Researcher: The target is a response regulator transcription factor from Micromonosporaceae, possibly just one domain of it: MLTALQHEIVRMLARGASDRHIAHRLGLGLRTVQRHVSTIMQLLRVQSRFEAGVAVTRAGLLEELDAGARRSTDPTPDRPGGSGATT

The starting nanobody, numbered sequentially along its chain, is: QVQLVETGGGLVQTGGSLRLSCKASGRDVIIGVMGWFRQAPGKERDFVAKINWLRETTTYADSVKGRFTISRDNASNMVYLLMNNLKPEDTAVYYCAARSLLSLVLGSVGRYDYWGQGTQVTVSS

Modeller: Every structure and binding effect discussed here is a computational prediction, not a measurement.

Researcher: The first step is D28L, in the binder's CDR1. How does it fare?

Modeller: It comes out level in the prediction, so the starting design remains the reference, our best so far. Aspartate only grazes the target's L43, and leucine does the same, so the hydrophobic side chain finds little to bury. Elsewhere, the binder's N52 and T57 lose their hydrogen bonds to the target's E63 and E64.

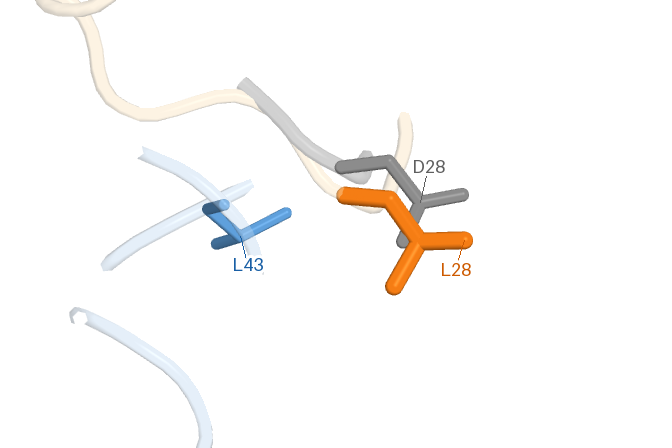
D28L beside the target's L43, with the old side chain gray, the new one orange and target residues blue. Each close-up shows one of several predicted models, with close polar atoms joined by dashes; a bond that most other predictions lack is treated as absent in the text.

Researcher: What about V105S together with V109R, both in CDR3?

Modeller: The modelled interface is about as good as before, and neither mutation is kept. Serine holds valine's contact with the target's A55 and adds a backbone hydrogen bond to R58. Position 109 goes from no lasting contact to brushing the target's D66. These gains may be offset as the binder's K50 and N52 lose hydrogen bonds to the target backbone.

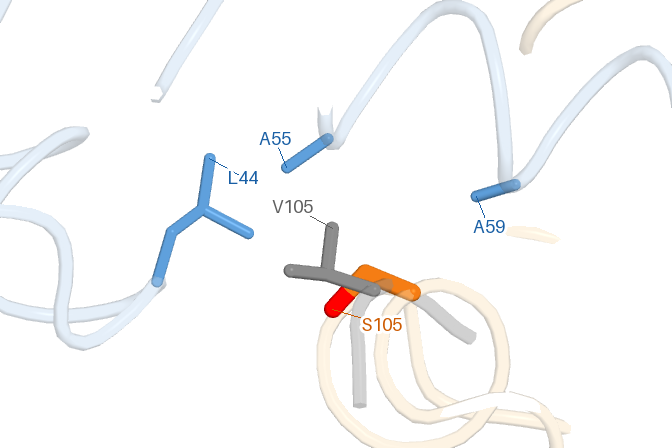
V105S with the target's L44, A55 and A59.

Researcher: And R55D, in CDR2?

Modeller: It underperforms in silico and is dropped. The arginine lies against the target's G60, L61 and E64, forming a salt bridge with the last. With aspartate, the binder cannot be placed reliably. A short acidic side chain would give up that packing and face a like charge, which plausibly explains the loss.

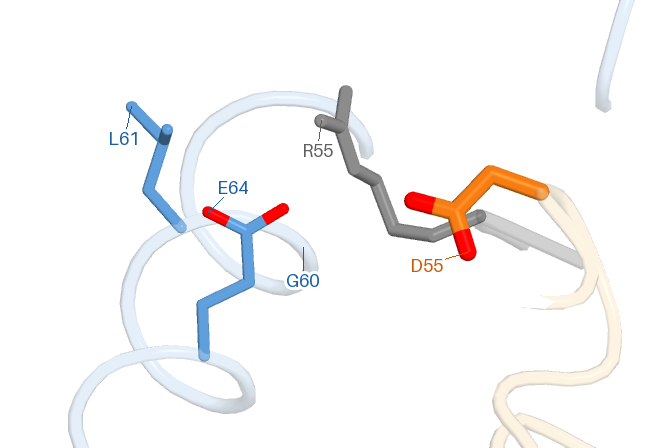
R55D with the target's G60, L61 and E64.

Researcher: What does D28Y do in CDR1?

Modeller: It makes no appreciable difference in silico, and the reference stands. Tyrosine skims the target's L43 just as aspartate and leucine do. Even an aromatic ring gains no purchase, suggesting that this position lies at the rim of the interface.

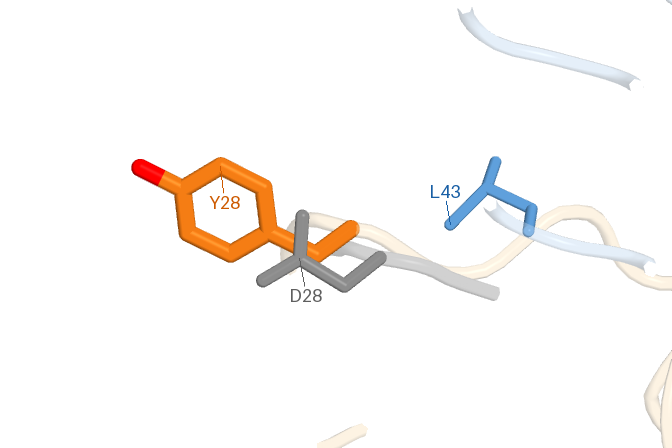
D28Y beside the target's L43.

Researcher: How about R55K in CDR2 with L102I in CDR3?

Modeller: The pair comes out behind in the prediction and is discarded. In the reference, R55 pairs with the target's E64, while L102 rests on L44 and R45. The variant has no dependable docked arrangement. Lysine keeps the charge but lacks arginine's flat, hydrogen-bonding head, and isoleucine branches closer to the backbone than leucine. Either change of shape could be responsible.

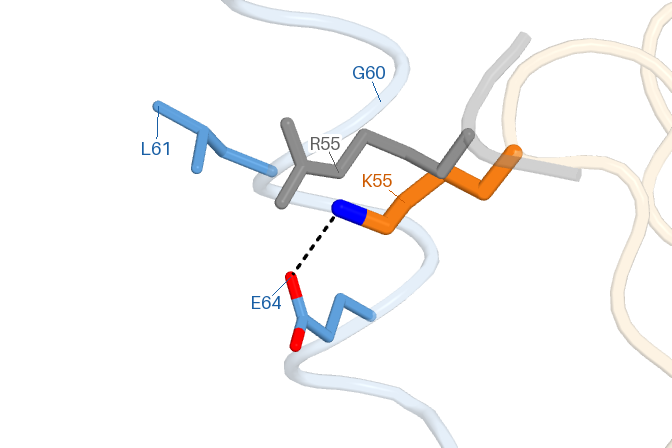
R55K with the target's G60, L61 and E64.

Researcher: What happens with E56D, in CDR2?

Modeller: The prediction is essentially unchanged, so glutamate stays. It lies along the target's R11 and forms a salt bridge with it, whereas aspartate, one carbon shorter, hardly reaches. That bridge seems to contribute little, as exposed ion pairs often do.

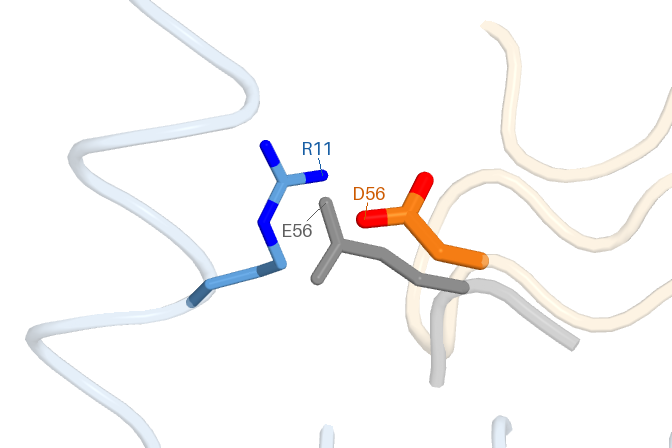
E56D beside the target's R11.

Researcher: And D28F in CDR1 combined with V105G in CDR3?

Modeller: The modelled interface deteriorates, and both are set aside. The reference has D28 just brushing the target's L43 and V105 against A55, but the variant's placement is uncertain. Since position 28 tolerates leucine and tyrosine, I suspect the glycine, which removes a side chain and loosens the loop. The pairing leaves that unproven.

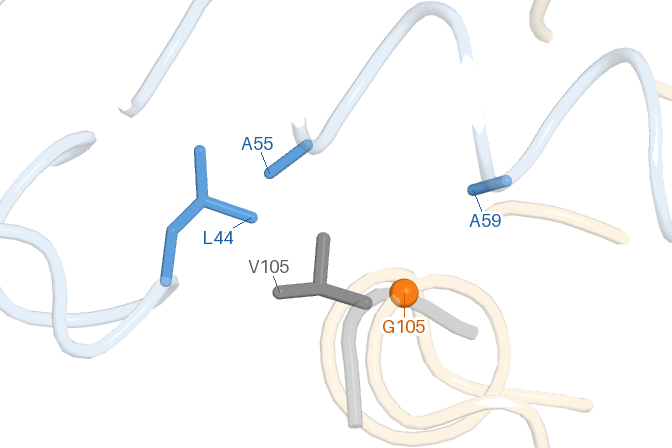
V105G with the target's L44, A55 and A59.

Researcher: Where does N52Y, in CDR2, leave us?

Modeller: Behind the reference in the prediction, so it is not kept. Asparagine donates hydrogen bonds to the target's G60 backbone and to E63. Tyrosine instead leans on E63 and D66 and hydrogen-bonds to D66. The binder shifts, and its V33 loses contact with E63. The ring is probably too large for a site suited to a compact polar group.

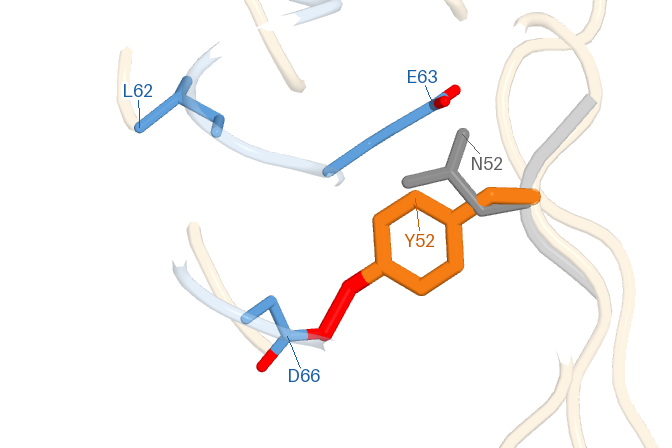
N52Y with the target's L62, E63 and D66, the old binder overlaid on the new pose.

Researcher: What is the effect of Y112L, in CDR3?

Modeller: It underperforms in silico, so tyrosine remains. Neither side chain touches the target consistently, yet the binder moves and its N52 loses the hydrogen bond to the target's E63. Direct contacts don't explain this. The tyrosine may support the shape of CDR3.

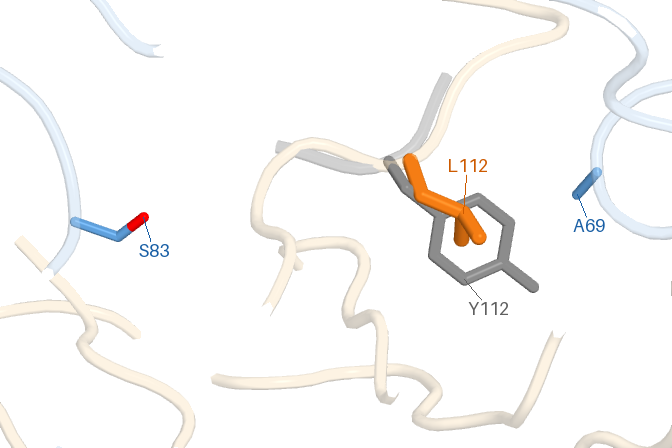
Y112L with the target's A69 and S83.

Researcher: What about L54N in CDR2 plus G110H in CDR3?

Modeller: The modelled interface deteriorates, and the reference stands. L54 normally sits against the target's V56 and G60, and G110 makes only glancing contact with D66. No trustworthy arrangement emerges for the variant. A polar asparagine could suit that nonpolar patch poorly, or histidine could disturb the loop, and this step cannot separate the two.

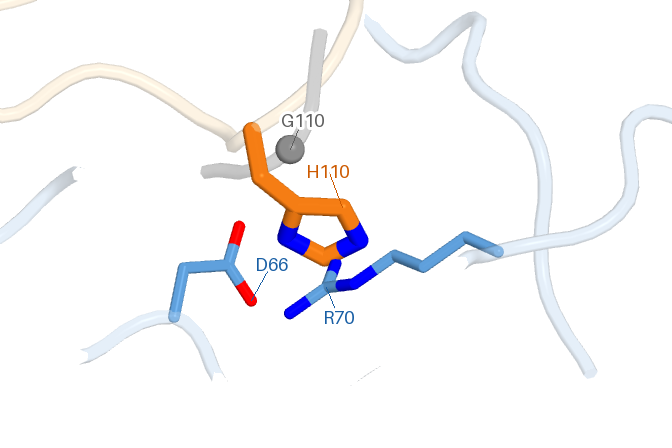
G110H with the target's D66 and R70, the variant overlaid on the earlier design's pose.

Researcher: How do W53F and R55S, both in CDR2, do together?

Modeller: They tie with the reference in the prediction and are not carried forward. Phenylalanine keeps tryptophan's packing against the target's H7 and its backbone hydrogen bond to R11. Serine holds none of arginine's contacts with G60, L61 and E64. The binder repositions, bringing its L54 against the target's H7 and V10. So R55 can be replaced in this combination, perhaps because the new packing compensates.

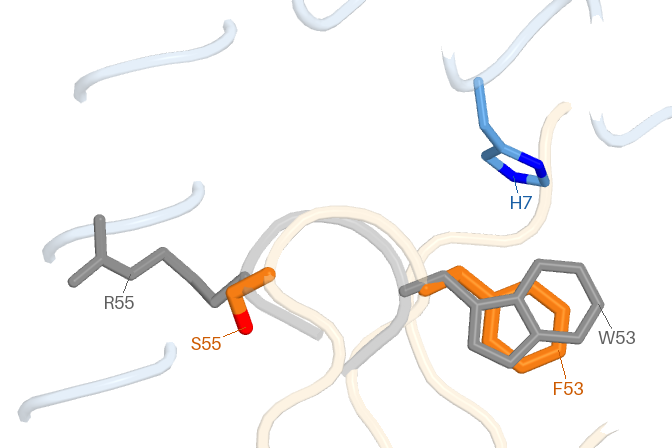
W53F and R55S with the target's H7, the old binder overlaid on the new pose.

Researcher: And G26Y, in CDR1?

Modeller: The modelled interface holds steady, and glycine is retained. Its backbone hydrogen bond with the target's M1 backbone gives way to tyrosine touching and hydrogen-bonding to T3. This looks like an even trade along the target's N-terminal loop.

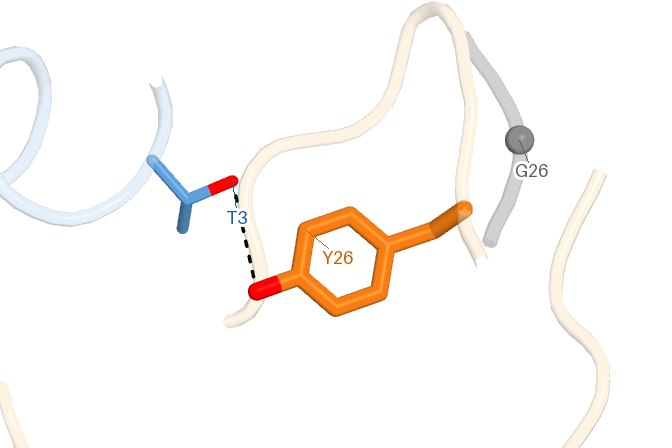
G26Y beside the target's T3.

Researcher: What does T57A do in CDR2?

Modeller: Little changes in silico, and the reference stays. Threonine contacts and hydrogen-bonds to the target's E64, while alanine has no hydroxyl and scarcely meets it. The binder's N52 and L54 also let go of the target's G60. The threonine's hydrogen bond appears dispensable.

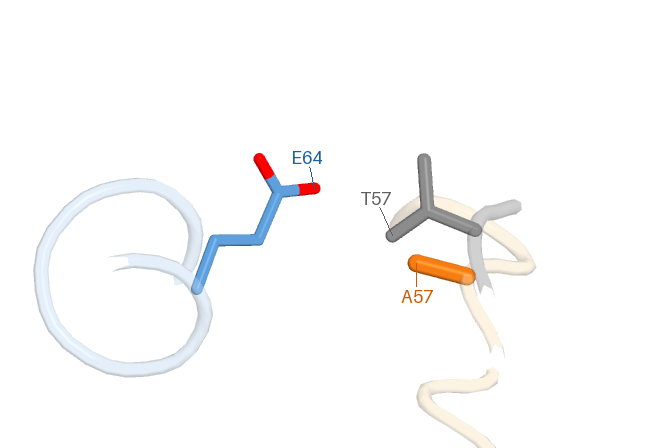
T57A beside the target's E64.

Researcher: How does V105I, in CDR3, compare?

Modeller: It comes out ahead in the prediction and becomes the new reference. Valine rests on the target's A55, and isoleucine keeps that contact while also reaching L44. The extra carbon probably fills nonpolar space between these helical residues, outweighing the binder's L54 losing touch with the target's G60. The earlier serine and glycine offer no such reach, though both came with a second mutation.

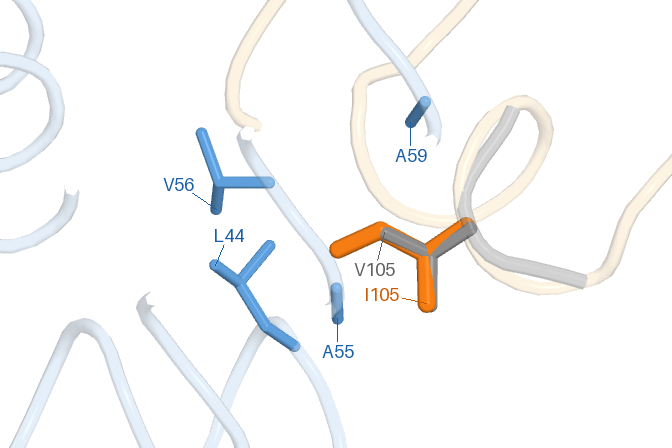
V105I with the target's L44, A55, V56 and A59.

Researcher: With I105 in place, what about L101Y in CDR3?

Modeller: The modelled interface deteriorates sharply, so leucine stays. It nestles against the target's V10 and L44. Tyrosine keeps L44 but exchanges V10 for A59, the binder shifts, and its neighbouring L102 comes off L44. I infer that this hydrophobic site is too snug for a rigid ring with a polar tip.

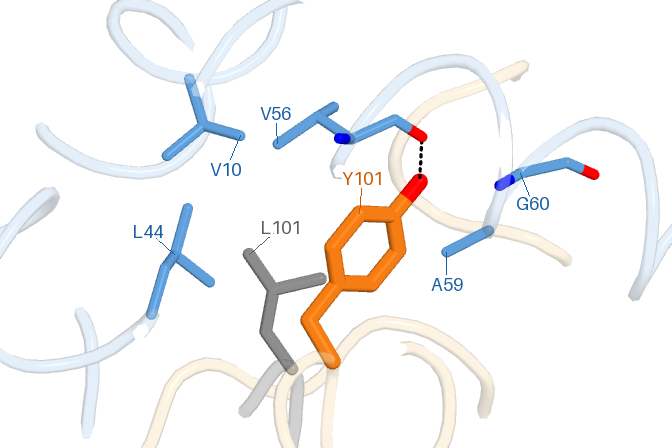
L101Y with the target's V10, L44, V56, A59 and G60.

Researcher: And K50E with W53T, both in CDR2?

Modeller: They fall far behind in the prediction and are rejected. In the reference, K50 forms a salt bridge with the target's E63 and hydrogen-bonds to its backbone, while W53 covers H7. The variant cannot be positioned with any certainty. Glutamate would bring negative charge to an acidic patch, and threonine would remove the ring from H7. Both are plausible costs, but their shares are unknown.

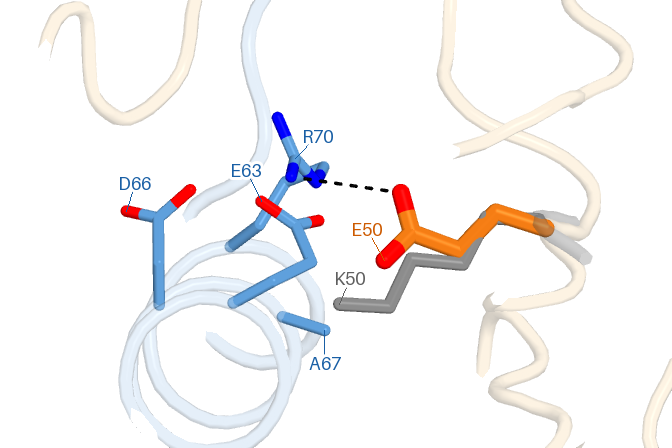
K50E with the target's E63, D66, A67 and R70.

Researcher: What comes of L104R with G110Y, both in CDR3?

Modeller: The pair outperforms the reference in silico, and both mutations are carried forward. Leucine simply rests against the target's E63. Arginine lies along A59, L62 and E63 and forms salt bridges with E63 and D66. Position 110 stays peripheral, grazing D66 and R70 as glycine and D78 as tyrosine. Meanwhile the binder's K50 gives up its bridge to E63, and N52 switches its hydrogen bond from E63 to E64. A long, positive side chain in this acidic patch is the likelier source of the gain, though it is never tested alone.

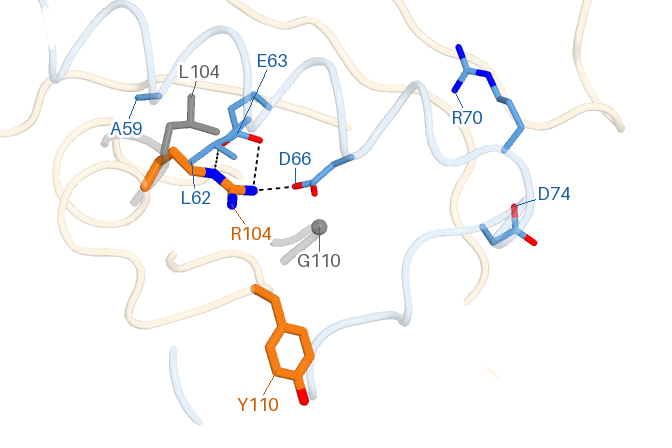
L104R and G110Y with the target's A59, L62, E63, D66, R70 and D74.

Researcher: What about W53F by itself, in CDR2 of this reference?

Modeller: The modelled interface improves, and the mutation is kept. Like tryptophan, phenylalanine sits against the target's H7 and retains the backbone hydrogen bond to R11. The difference lies nearby, where the binder's framework residue R72 now touches the target's A4 and hydrogen-bonds to H7. The smaller ring may let it approach. The earlier tie involved R55S and a different reference, so it did not isolate this effect.

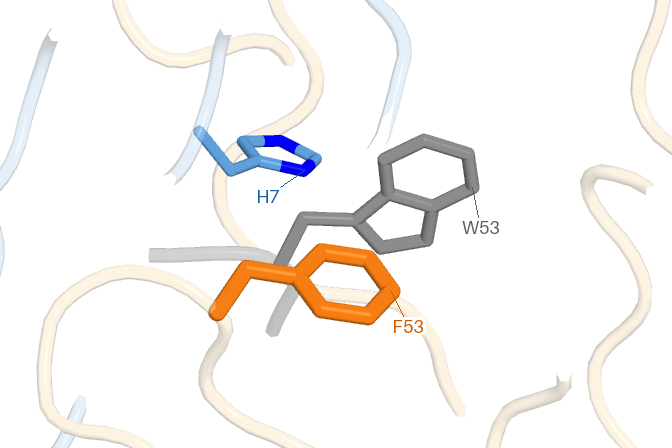
W53F beside the target's H7.

Researcher: Which design is best overall?

Modeller: The one carrying W53F, L104R, V105I and G110Y. It comes out far ahead of the start in the prediction, with a confidently modelled interface: QVQLVETGGGLVQTGGSLRLSCKASGRDVIIGVMGWFRQAPGKERDFVAKINFLRETTTYADSVKGRFTISRDNASNMVYLLMNNLKPEDTAVYYCAARSLLSRILGSVYRYDYWGQGTQVTVSS

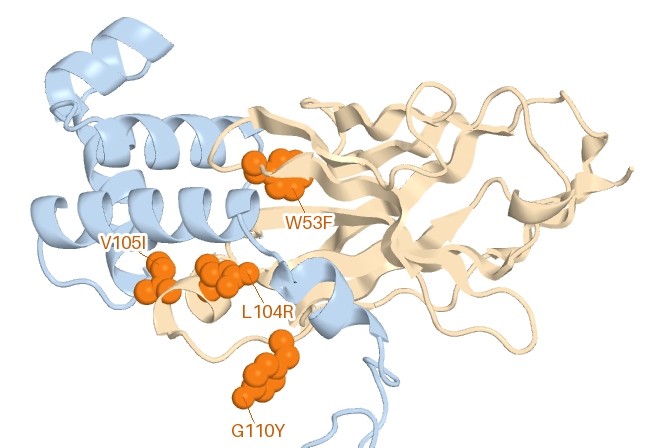
The final complex, with the target pale blue, the binder pale orange and the side chains that differ from the start as orange spheres.

Researcher: What does this target want from a binder?

Modeller: The predictions favor aliphatic side chains on the nonpolar surface around the target's L44 and A55: leucine at binder position 101 and isoleucine at 105. The binder's L102 and L54 border these and are sensible to keep, although each is only changed in a pair.

Facing the target's acidic E63, E64 and D66, they favor positive and compact polar groups: R104, K50, R55 and N52 on the binder, with the untested R99 also forming salt bridges. Against the target's H7, position 53 does better with phenylalanine than with tryptophan.

The changes to avoid are tyrosine at binder positions 52 or 101, negative charge facing the acidic patch, and leucine in place of Y112, even though that residue makes no lasting contact. Positions 26, 28, 56 and 57 tolerate the single mutations tried, but none of those brings a predicted gain.